The starting design is an antibody Fv that leans mostly on its heavy chain to hold its target, a Dabb family protein from Oceanispirochaeta.

Target sequence: MIKHVVMWTLKDKTKAEELKKAIDSMKGKISSLTDIECGINYNENADCDLVLISMHKTRQDLDAYQVDPIHKEVGVLIGGSVSSRHAVDFEY

Starting design: VH: QVHLEESGGGLVKPGGSLRLSCVASGFTFSSYFMSWIRQAPGKGLEWLSYITPSGSVTSNADSMKGRFTISRDNARSSLYLQVHSLRVEDTAVYYCARNDEDFDFVHDLFAHWGQGTLVTVSS VL: QSALTQPPSASGTPGQRVTISCSGSSSDSGRYLMHWYQQLPGTAPKLLIYSDEVGHSGVPDRFSGSRSGTSASLAISGLRSEDEADYYCAAIDIDGNQTVFGTGTKVTVL

The predicted pose of the binder on its target:
């Protein structure tokens, strides 16, 4: 099992709900995506504004998820809205 | 120090085949998308193909489908391009490049390139 | 065929500003990020600008990028002789699942 965790700083924090909605919309639509959730930071002292946590059965499924057209459409929206990105992938 | 070194180029007749190789070092090869990009003499850059970190998914430029096959051996930190049915217009320097991740998710950024291997297709 | 068209050449004298355009014809042309590469004679390409406007590590501030819709621009301020090179824009073609390079622009310093 693989977890893919990505944290972003937003250019405009008022966009957080729109971005969360786009990320959550992938749930159940990509066969290589076992589960996904998106969180909006509530802590004024934290470094990042938004987090994505996705789950995949294998590294091959993470690969397939990253090239899926639905993921790419969301990725373009995210890429235009963020000013920093941090990621970690791990087996569990 | 990220390093990419291509090999396997050379002179080949039209209709022939070659296998190009790229040996990677200085990074965890199995964690990165990899690409082949070529440049014909006096011409621009042409993206050919990428392969995902596990090797499970590939994508090829429309003009290359059916003749070029990208593959990888993560245990050997090596990327390959098998080229078939070579034509004179396939004469080019072939570059290995690492797809880098930035803001946009889509792994379309190339910050690290090899120095290229020359393929010459001539009678 | 290329979806990203650049002028074949541009020129200037030392100290001038040179601007290179890159025009897209892709169906998603307002939705992708543009990257720019410099290729000095006899060398592999080098990443210069990514995500429309972000300078890669070690790239002087006199290189700047911008994008409006399907059209992108690279500007070289304070032109120097070492800037004489070929320059390529690049972006993803989402529908084709491919990276597309521009046609290339040769910059000459007079």
């Amino acid at each position: 099992m693989i977890k893919h965790v990505v944290m972003w700083t937003l250019k405009d924090k008022t966009k957080a709900e729109e971005l969360k909605k786009a990320i959550d919309s992938m749930k159940g639509k990509i066969s290589s995506l076992t589960d996904i959730e998106c969180g909006i930071n509530y802590n004024e002292n934290a470094d990042c504004d938004l987090v994505l946590i996705s789950m995949h059965k294998t590294r091959q499924d993470l690969d397939a998820y990253q090239v899926d057209p639905i993921h790419k459409e969301v990725g373009v929206l995210i890429g235009g809205s963020v000013s920093s990105r941090h990621a970690v992938d791990f087996e569990y | 120090q990220v390093h990419l070194e291509e090999s396997g180029g050379g002179l080949v007749k039209p209709g022939g085949s070659l296998r190009l190789s790229c040996v990677a070092s200085g990074f965890t090869f199995s964690s990165y998308f990899m690409s082949w990009i070529r440049q014909a003499p006096g011409k621009g850059l042409e993206w050919l193909s990428y392969i995902t970190p596990s090797g499970s998914v590939t994508s090829n430029a429309d003009s290359m489908k059916g003749r070029f096959t990208i593959s990888r051996d993560n245990a050997r930190s090596s990327l390959y391009l098998q080229v078939h049915s070579l034509r004179v217009e396939d004469t080019a320097v072939y570059y290995c490049a690492r797809n880098d991740e930035d803001f946009d998710f889509v792994h379309d950024l190339f910050a690290h390139w090899g120095q290229g291997t020359l393929v010459t297709v001539s009678s | 065929q290329s979806a990203l068209t650049q002028p074949p050449s541009a020129s200037g004298t030392p100290g001038q500003r040179v601007t290179i355009s890159c025009s897209g014809s892709s169906s998603d042309s307002g939705r992708y990020l543009m990257h720019w590469y410099q290729q000095l004679p006899g060398t592999a390409p080098k990443l210069l600008i990514y995500s429309d406007e972000v300078g890669h590590s070690g790239v002087p501030d006199r290189f700047s990028g911008s994008r409006s819709g399907t059209s992108a621009s690279l500007a070289i301020s304070g032109l120097r002789s070492e800037d004489e090179a070929d320059y390529y824009c690049a972006a993803i073609d989402i529908d084709g699942n491919q990276t597309v390079f521009g046609t290339g622009t040769k910059v000459t310093v007079l």

Nothing here has been through an assay: the structures and all effects on binding are model predictions. Residues are numbered sequentially along each chain. Binder residues are labelled heavy or light, and all others belong to the target.

CDR-H1 and CDR-H2 sit against a helical stretch of the target. Heavy Thr52 and Ser54 hydrogen-bond to Asp63, heavy Ser56 touches Gln60, and heavy Phe33, Tyr50 and Val57 gather around Val67. In CDR-H3, heavy Glu101 forms a salt bridge with Arg85, heavy Phe103 lies along Val82, Ser83 and Ser84, and heavy Phe105 meets Trp8, His71 and Gly75. Light Asn97 adds a hydrogen bond to Lys72.

Each mutant is built on, and compared with, the best design so far, which we call the incumbent.

Does the heavy T52I mutant bind the target less or more avidly than the incumbent?

Result: Less avidly, the model predicts. Heavy Thr52, in CDR-H2, rests against Asp63 and hydrogen-bonds to it. Isoleucine keeps threonine's branched shape but replaces the hydroxyl with hydrocarbon, probably a poor neighbour for a carboxylate. The mutant cannot be placed reliably on the target, so that explanation is an inference.

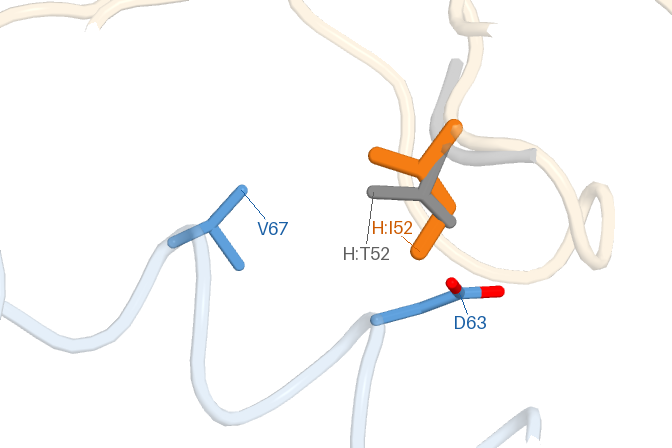
Heavy T52I near the target's Asp63 and Val67, with the old side chain in gray, the new one in orange and target residues in blue. Only one of the repeated predictions is pictured each time, with dashes for its possible hydrogen bonds; the text goes by what most predictions agree on, which may be fewer bonds.

How would heavy Y50R/S56R/F105N change the interaction with the target?

Result: It is predicted to weaken it. The aromatic rings that meet Val67 and the Trp8 patch give way to polar groups, and a long, charged arginine replaces the serine beside Gln60. No dependable binding geometry emerges. Lost hydrophobic contact is a plausible cause, but the three substitutions cannot be judged separately.

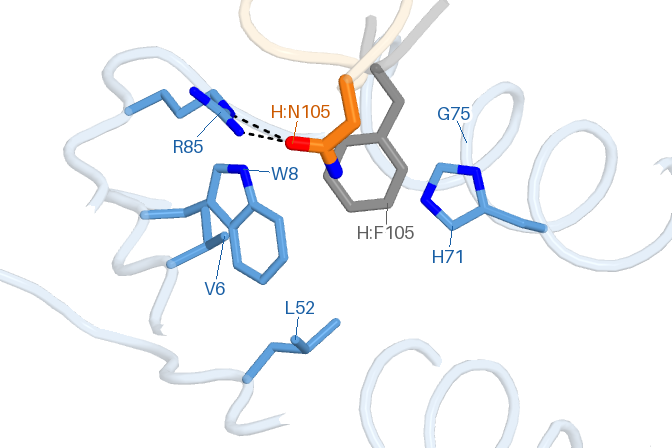
Heavy F105N with nearby target residues, including Trp8, His71 and Gly75.

Is heavy T52L a neutral change as far as binding goes?

Result: No, it is computed to be strongly detrimental. Like isoleucine, leucine adds bulk and has no hydrogen bond to offer Asp63, and the modelled complex is again uncertain. That leaves no contacts to explain why leucine fares the worse of the two.

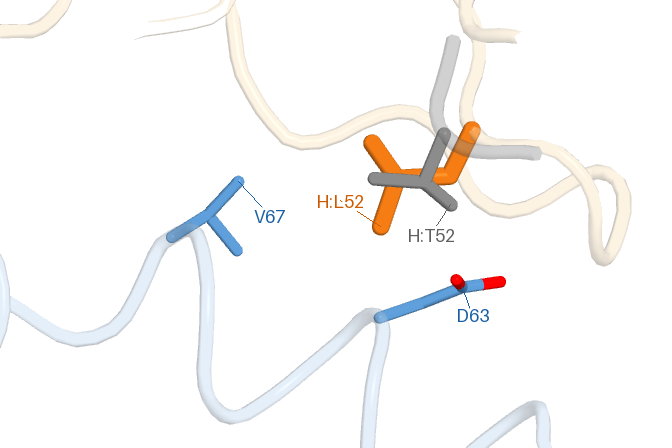
Heavy T52L beside the target's Asp63 and Val67.

Does heavy Y50A/T52H/S56H leave the binder's affinity intact?

Result: No, predicted affinity drops sharply. Alanine removes the ring that lies against Val67, while histidines replace the small hydroxyl-bearing residues facing Asp63 and Gln60. The model finds no convincing fit. A gap in one place and crowding in others could be responsible, though no single substitution can be blamed.

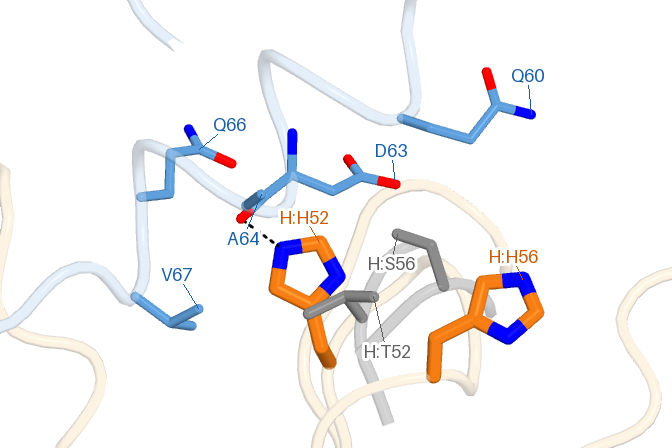
Heavy T52H/S56H facing the target's Gln60, Asp63, Ala64, Gln66 and Val67.

Is heavy T52N favourable or unfavourable for binding?

Result: Strongly unfavourable, by prediction. Asparagine can donate hydrogen bonds, so in principle it could take over from threonine at Asp63, yet the mutant settles into no trustworthy arrangement. Polarity alone seems insufficient here. The site may need a short side chain with a hydroxyl in just the right place.

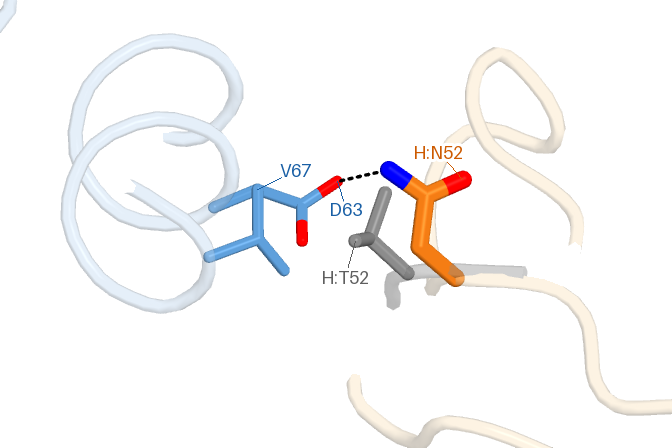
Heavy T52N next to the target's Asp63 and Val67.

Would you expect light Y32N to help this binder engage the target?

Result: No, modelled engagement seems unaffected. Light Tyr32, in CDR-L1, only grazes Val76, and the much smaller asparagine does the same. The ring apparently contributes little at this edge of the interface. The starting design remains the incumbent.

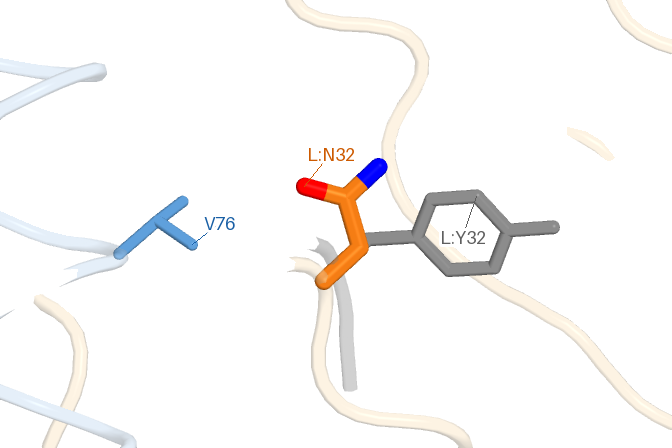
Light Y32N near the target's Val76.

Does the light R31W mutant bind less or more avidly than the incumbent?

Result: About equally avidly, in the model. Light Arg31 skims Val76, whereas tryptophan rests properly against it. An indole is a reasonable partner for valine, but the added contact brings no clear benefit, and the substitution is not kept.

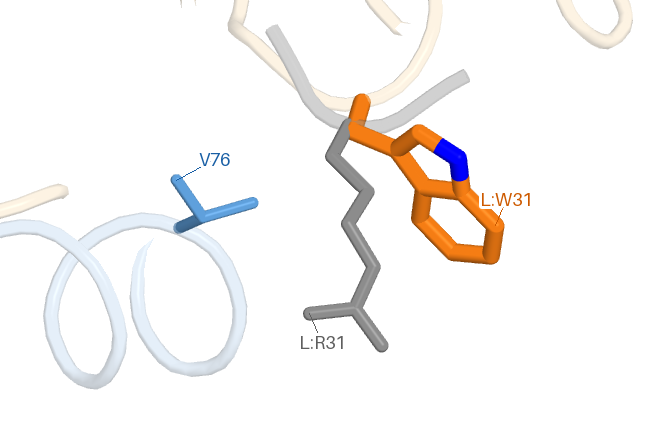
Light R31W alongside the target's Val76.

What would heavy F33N/S54R/F105L do to the interaction?

Result: It is expected to weaken it. Asparagine takes away the CDR-H1 ring on Val67, arginine removes a hydroxyl at Asp63, and leucine puts a smaller group where phenylalanine meets Trp8, His71 and Gly75. Arginine could in theory pair with aspartate, but the complex is too uncertain to show this or to apportion the loss.

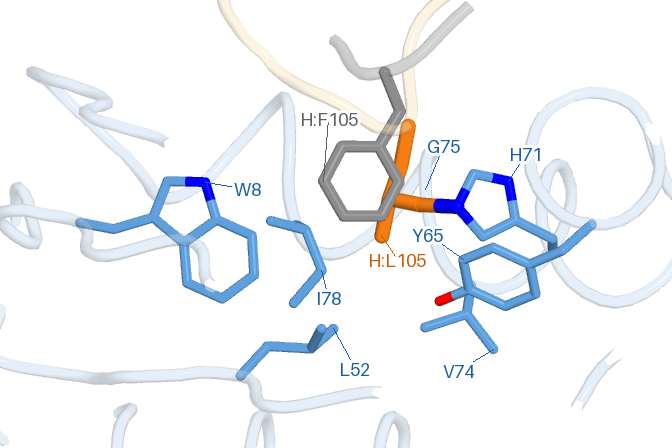
Heavy F105L among target residues including Trp8, Leu52, His71 and Gly75.

Is light L33I neutral for binding?

Result: Yes, it is predicted to be neutral. Light Leu33 brushes Gly79, while isoleucine, which branches closer to the backbone, leans on Val76 instead. Rearranging this small hydrophobic contact appears to matter little, and the incumbent stands.

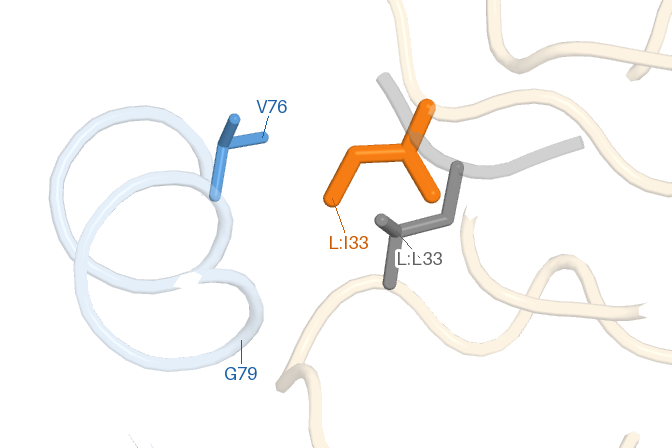
Light L33I with the target's Val76 and Gly79.

Is affinity left intact by heavy T52S?

Result: Predicted affinity actually increases. Serine keeps both the hydrogen bond and the close contact with Asp63, shedding only a methyl group. Elsewhere, heavy Val57 now reaches Asp63 and heavy His107 hydrogen-bonds to Gln66. Perhaps the smaller residue lets the loops seat more snugly, which would fit the poor showing of the larger replacements. This mutant becomes the incumbent.

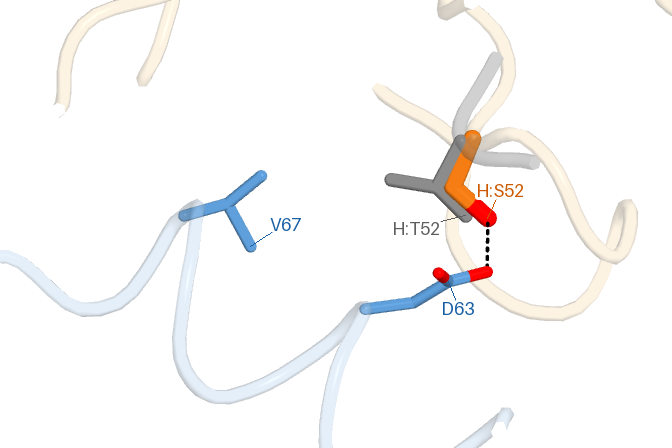
Heavy T52S beside the target's Asp63 and Val67.

Is heavy S56D/F103Y/F105Y favourable or unfavourable for binding?

Result: Unfavourable, according to the model. Heavy Asp56 still touches Gln60, but heavy Tyr103 loses the hold on Val82, Ser83 and Ser84. Heavy Tyr105 keeps His71 and picks up Arg85 while leaving Trp8, Val74 and Gly75, the last of which heavy Val106 now meets. The added hydroxyls may be awkward to bury, although neither is tested apart from the other substitutions.

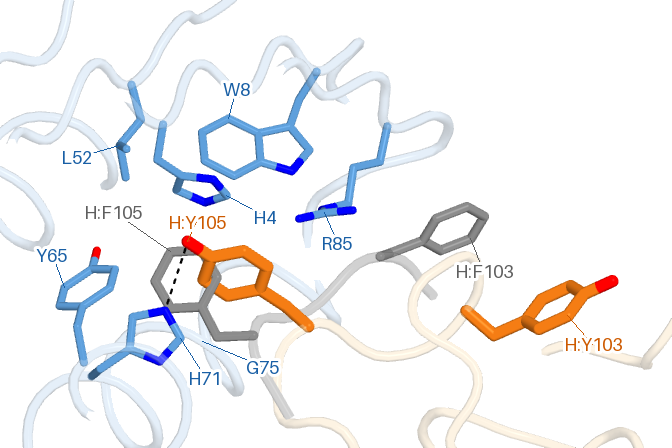
Heavy F103Y/F105Y with target residues including Trp8, His71, Gly75 and Arg85.

Would you expect heavy F33H/P53E together with light Y32W to help engagement?

Result: No, the prediction is that they hinder it. Heavy His33 makes only glancing contact with Asp63, Gln66 and Val67, where phenylalanine sat firmly on Val67. Heavy Glu53 gains a backbone hydrogen bond to Asp63, which proline simply touched, but brings one negative charge close to another. Heavy Val57 also slips off Asp63, and light Trp32 still just skims Val76.

There are gains, as heavy Val106 meets Gly75 and light Glu53 forms a salt bridge with Lys11. Repulsion and a looser hold on the helix plausibly outweigh them.

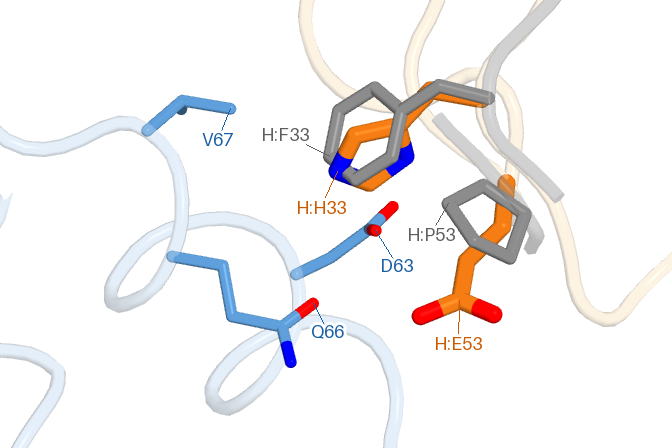
Heavy F33H/P53E facing the target's Asp63, Gln66 and Val67.

Does heavy V106D bind less or more avidly than the incumbent?

Result: About equally avidly, by computation. Heavy Val106, in CDR-H3, lies against Lys72. Aspartate might seem a natural partner for that lysine, but it hardly reaches it and forms no salt bridge. Heavy T52S remains the only substitution carried forward.

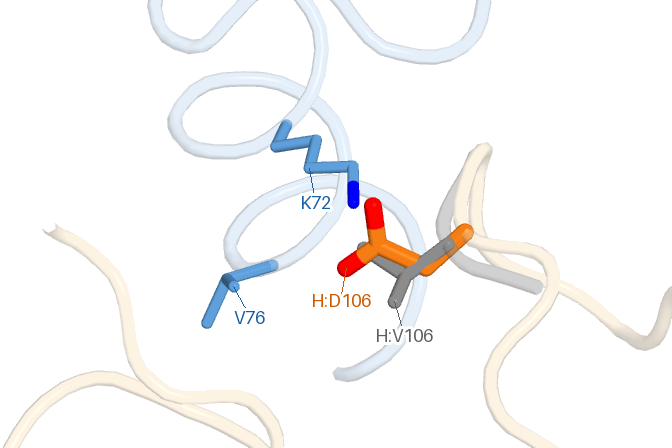
Heavy V106D near the target's Lys72 and Val76.

How would heavy F33V/Y50D plus light L33V change the interaction?

Result: It would weaken it greatly, the model suggests. Both aromatic rings on Val67 disappear, one in favour of a charge, while light Leu33 has no stable contact to lose in the incumbent. The mutant's placement is unreliable. Stripping the cover from Val67 is the likeliest cause, though it is not isolated.

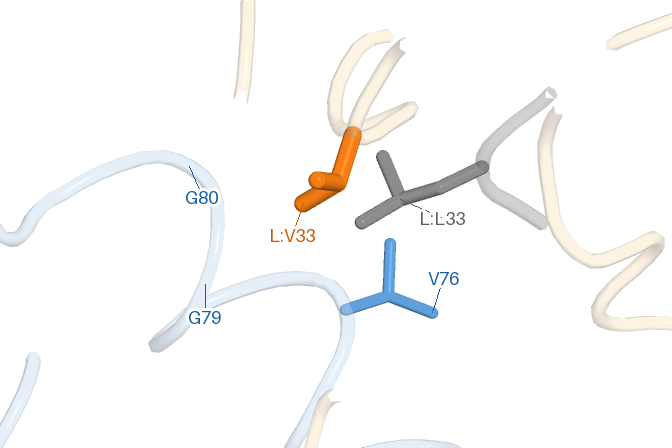
Light L33V with the target's Val76, Gly79 and Gly80.

Is heavy D104W a neutral change for binding?

Result: No, it is predicted to be beneficial. Heavy Asp104, in CDR-H3, merely brushes Gly75 and Gly79. Tryptophan reaches into a largely hydrophobic pocket lined by Trp8, Ile23, Met26, Leu52, His71, Val74, Gly75 and Ile78, and it hydrogen-bonds to His71, backbone included. An indole likely suits this site because it buries a broad nonpolar face while still offering a hydrogen-bond donor. The new incumbent carries heavy T52S/D104W.

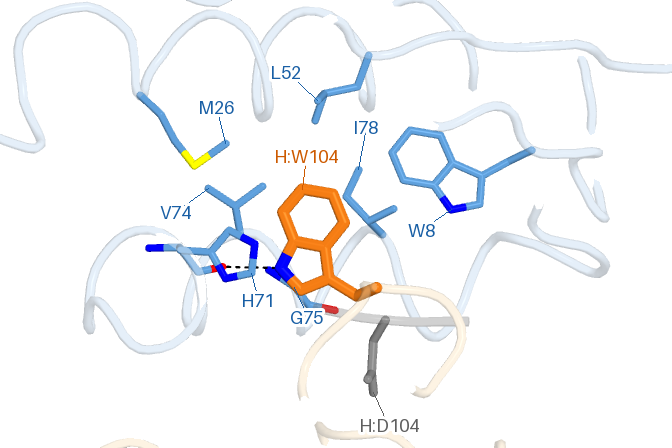
Heavy D104W among the target's Trp8, Met26, Leu52, His71, Val74, Gly75 and Ile78.

Does heavy F33W/S54T with light L33I leave affinity intact?

Result: Predicted affinity in fact rises substantially. Heavy Trp33 keeps phenylalanine's contacts with Asp63 and Val67 and extends to Gln66. Heavy Ser54 has only a faint touch on Gln60 and Asp63 in the incumbent, whereas threonine nestles against Arg59, Gln60 and Asp63 and hydrogen-bonds to Asp63 through both backbone and side chain. Light Ile33 adds Val76 to the Gly79 contact that leucine now makes.

Elsewhere, heavy Val57 gains Val67, heavy Phe105 gains Val76, and light Ile94 makes a backbone hydrogen bond to Lys72. Light L33I looked neutral alone, which points toward the heavy pair, but that was on an earlier background and the credit cannot be divided. All three are kept.

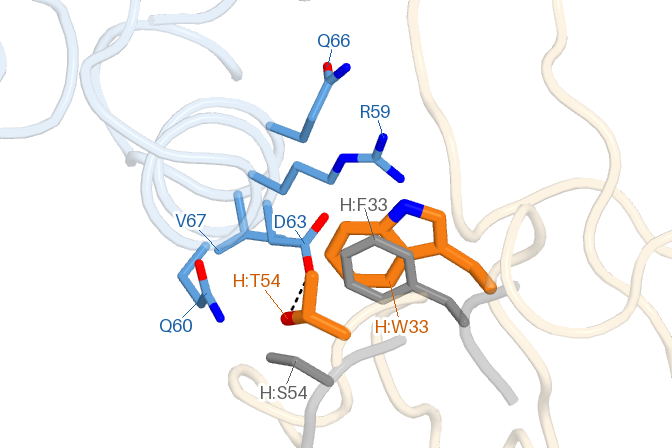
Heavy F33W/S54T against the target's Arg59, Gln60, Asp63, Gln66 and Val67.

The best design overall thus carries heavy F33W/T52S/S54T/D104W and light L33I. It is predicted to bind far better than the starting design, and its interface is modelled with confidence.

Final design: VH: QVHLEESGGGLVKPGGSLRLSCVASGFTFSSYWMSWIRQAPGKGLEWLSYISPTGSVTSNADSMKGRFTISRDNARSSLYLQVHSLRVEDTAVYYCARNDEDFWFVHDLFAHWGQGTLVTVSS VL: QSALTQPPSASGTPGQRVTISCSGSSSDSGRYIMHWYQQLPGTAPKLLIYSDEVGHSGVPDRFSGSRSGTSASLAISGLRSEDEADYYCAAIDIDGNQTVFGTGTKVTVL

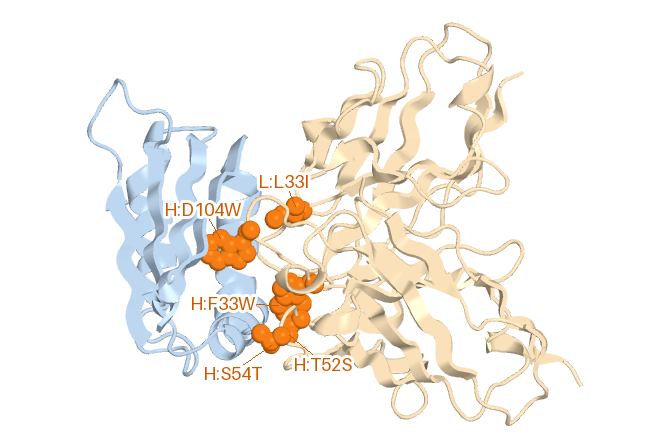
The whole final complex, with the target in pale blue, the binder in pale orange and side chains that differ from the start as orange spheres.

What does this target want from a binder? At Asp63, the predictions favour short hydroxyl-bearing side chains, with serine at heavy 52 and threonine at heavy 54. Around Val67, they favour aromatic cover from tryptophan at heavy 33 and tyrosine at heavy 50, although those positions were only varied in combinations.

The pocket by Trp8 and His71 is best served by tryptophan at heavy 104. On either side, heavy Phe103 follows Val82 through Ser84, and heavy Phe105 ends up against Lys72, Gly75 and Val76. Salt bridges from heavy Glu101 to Arg85 and light Glu53 to Lys11, along with CDR-L3 backbone hydrogen bonds to Lys72, complete the modelled interface.

The predictions argue against larger side chains at heavy 52 and, more tentatively, against negative charge beside Asp63, loss of the rings around Val67, and more polar replacements for the CDR-H3 phenylalanines. Single substitutions in CDR-L1 and at heavy 106 make little computed difference, so the model favours spending effort on the Asp63 helix and the Trp8 pocket.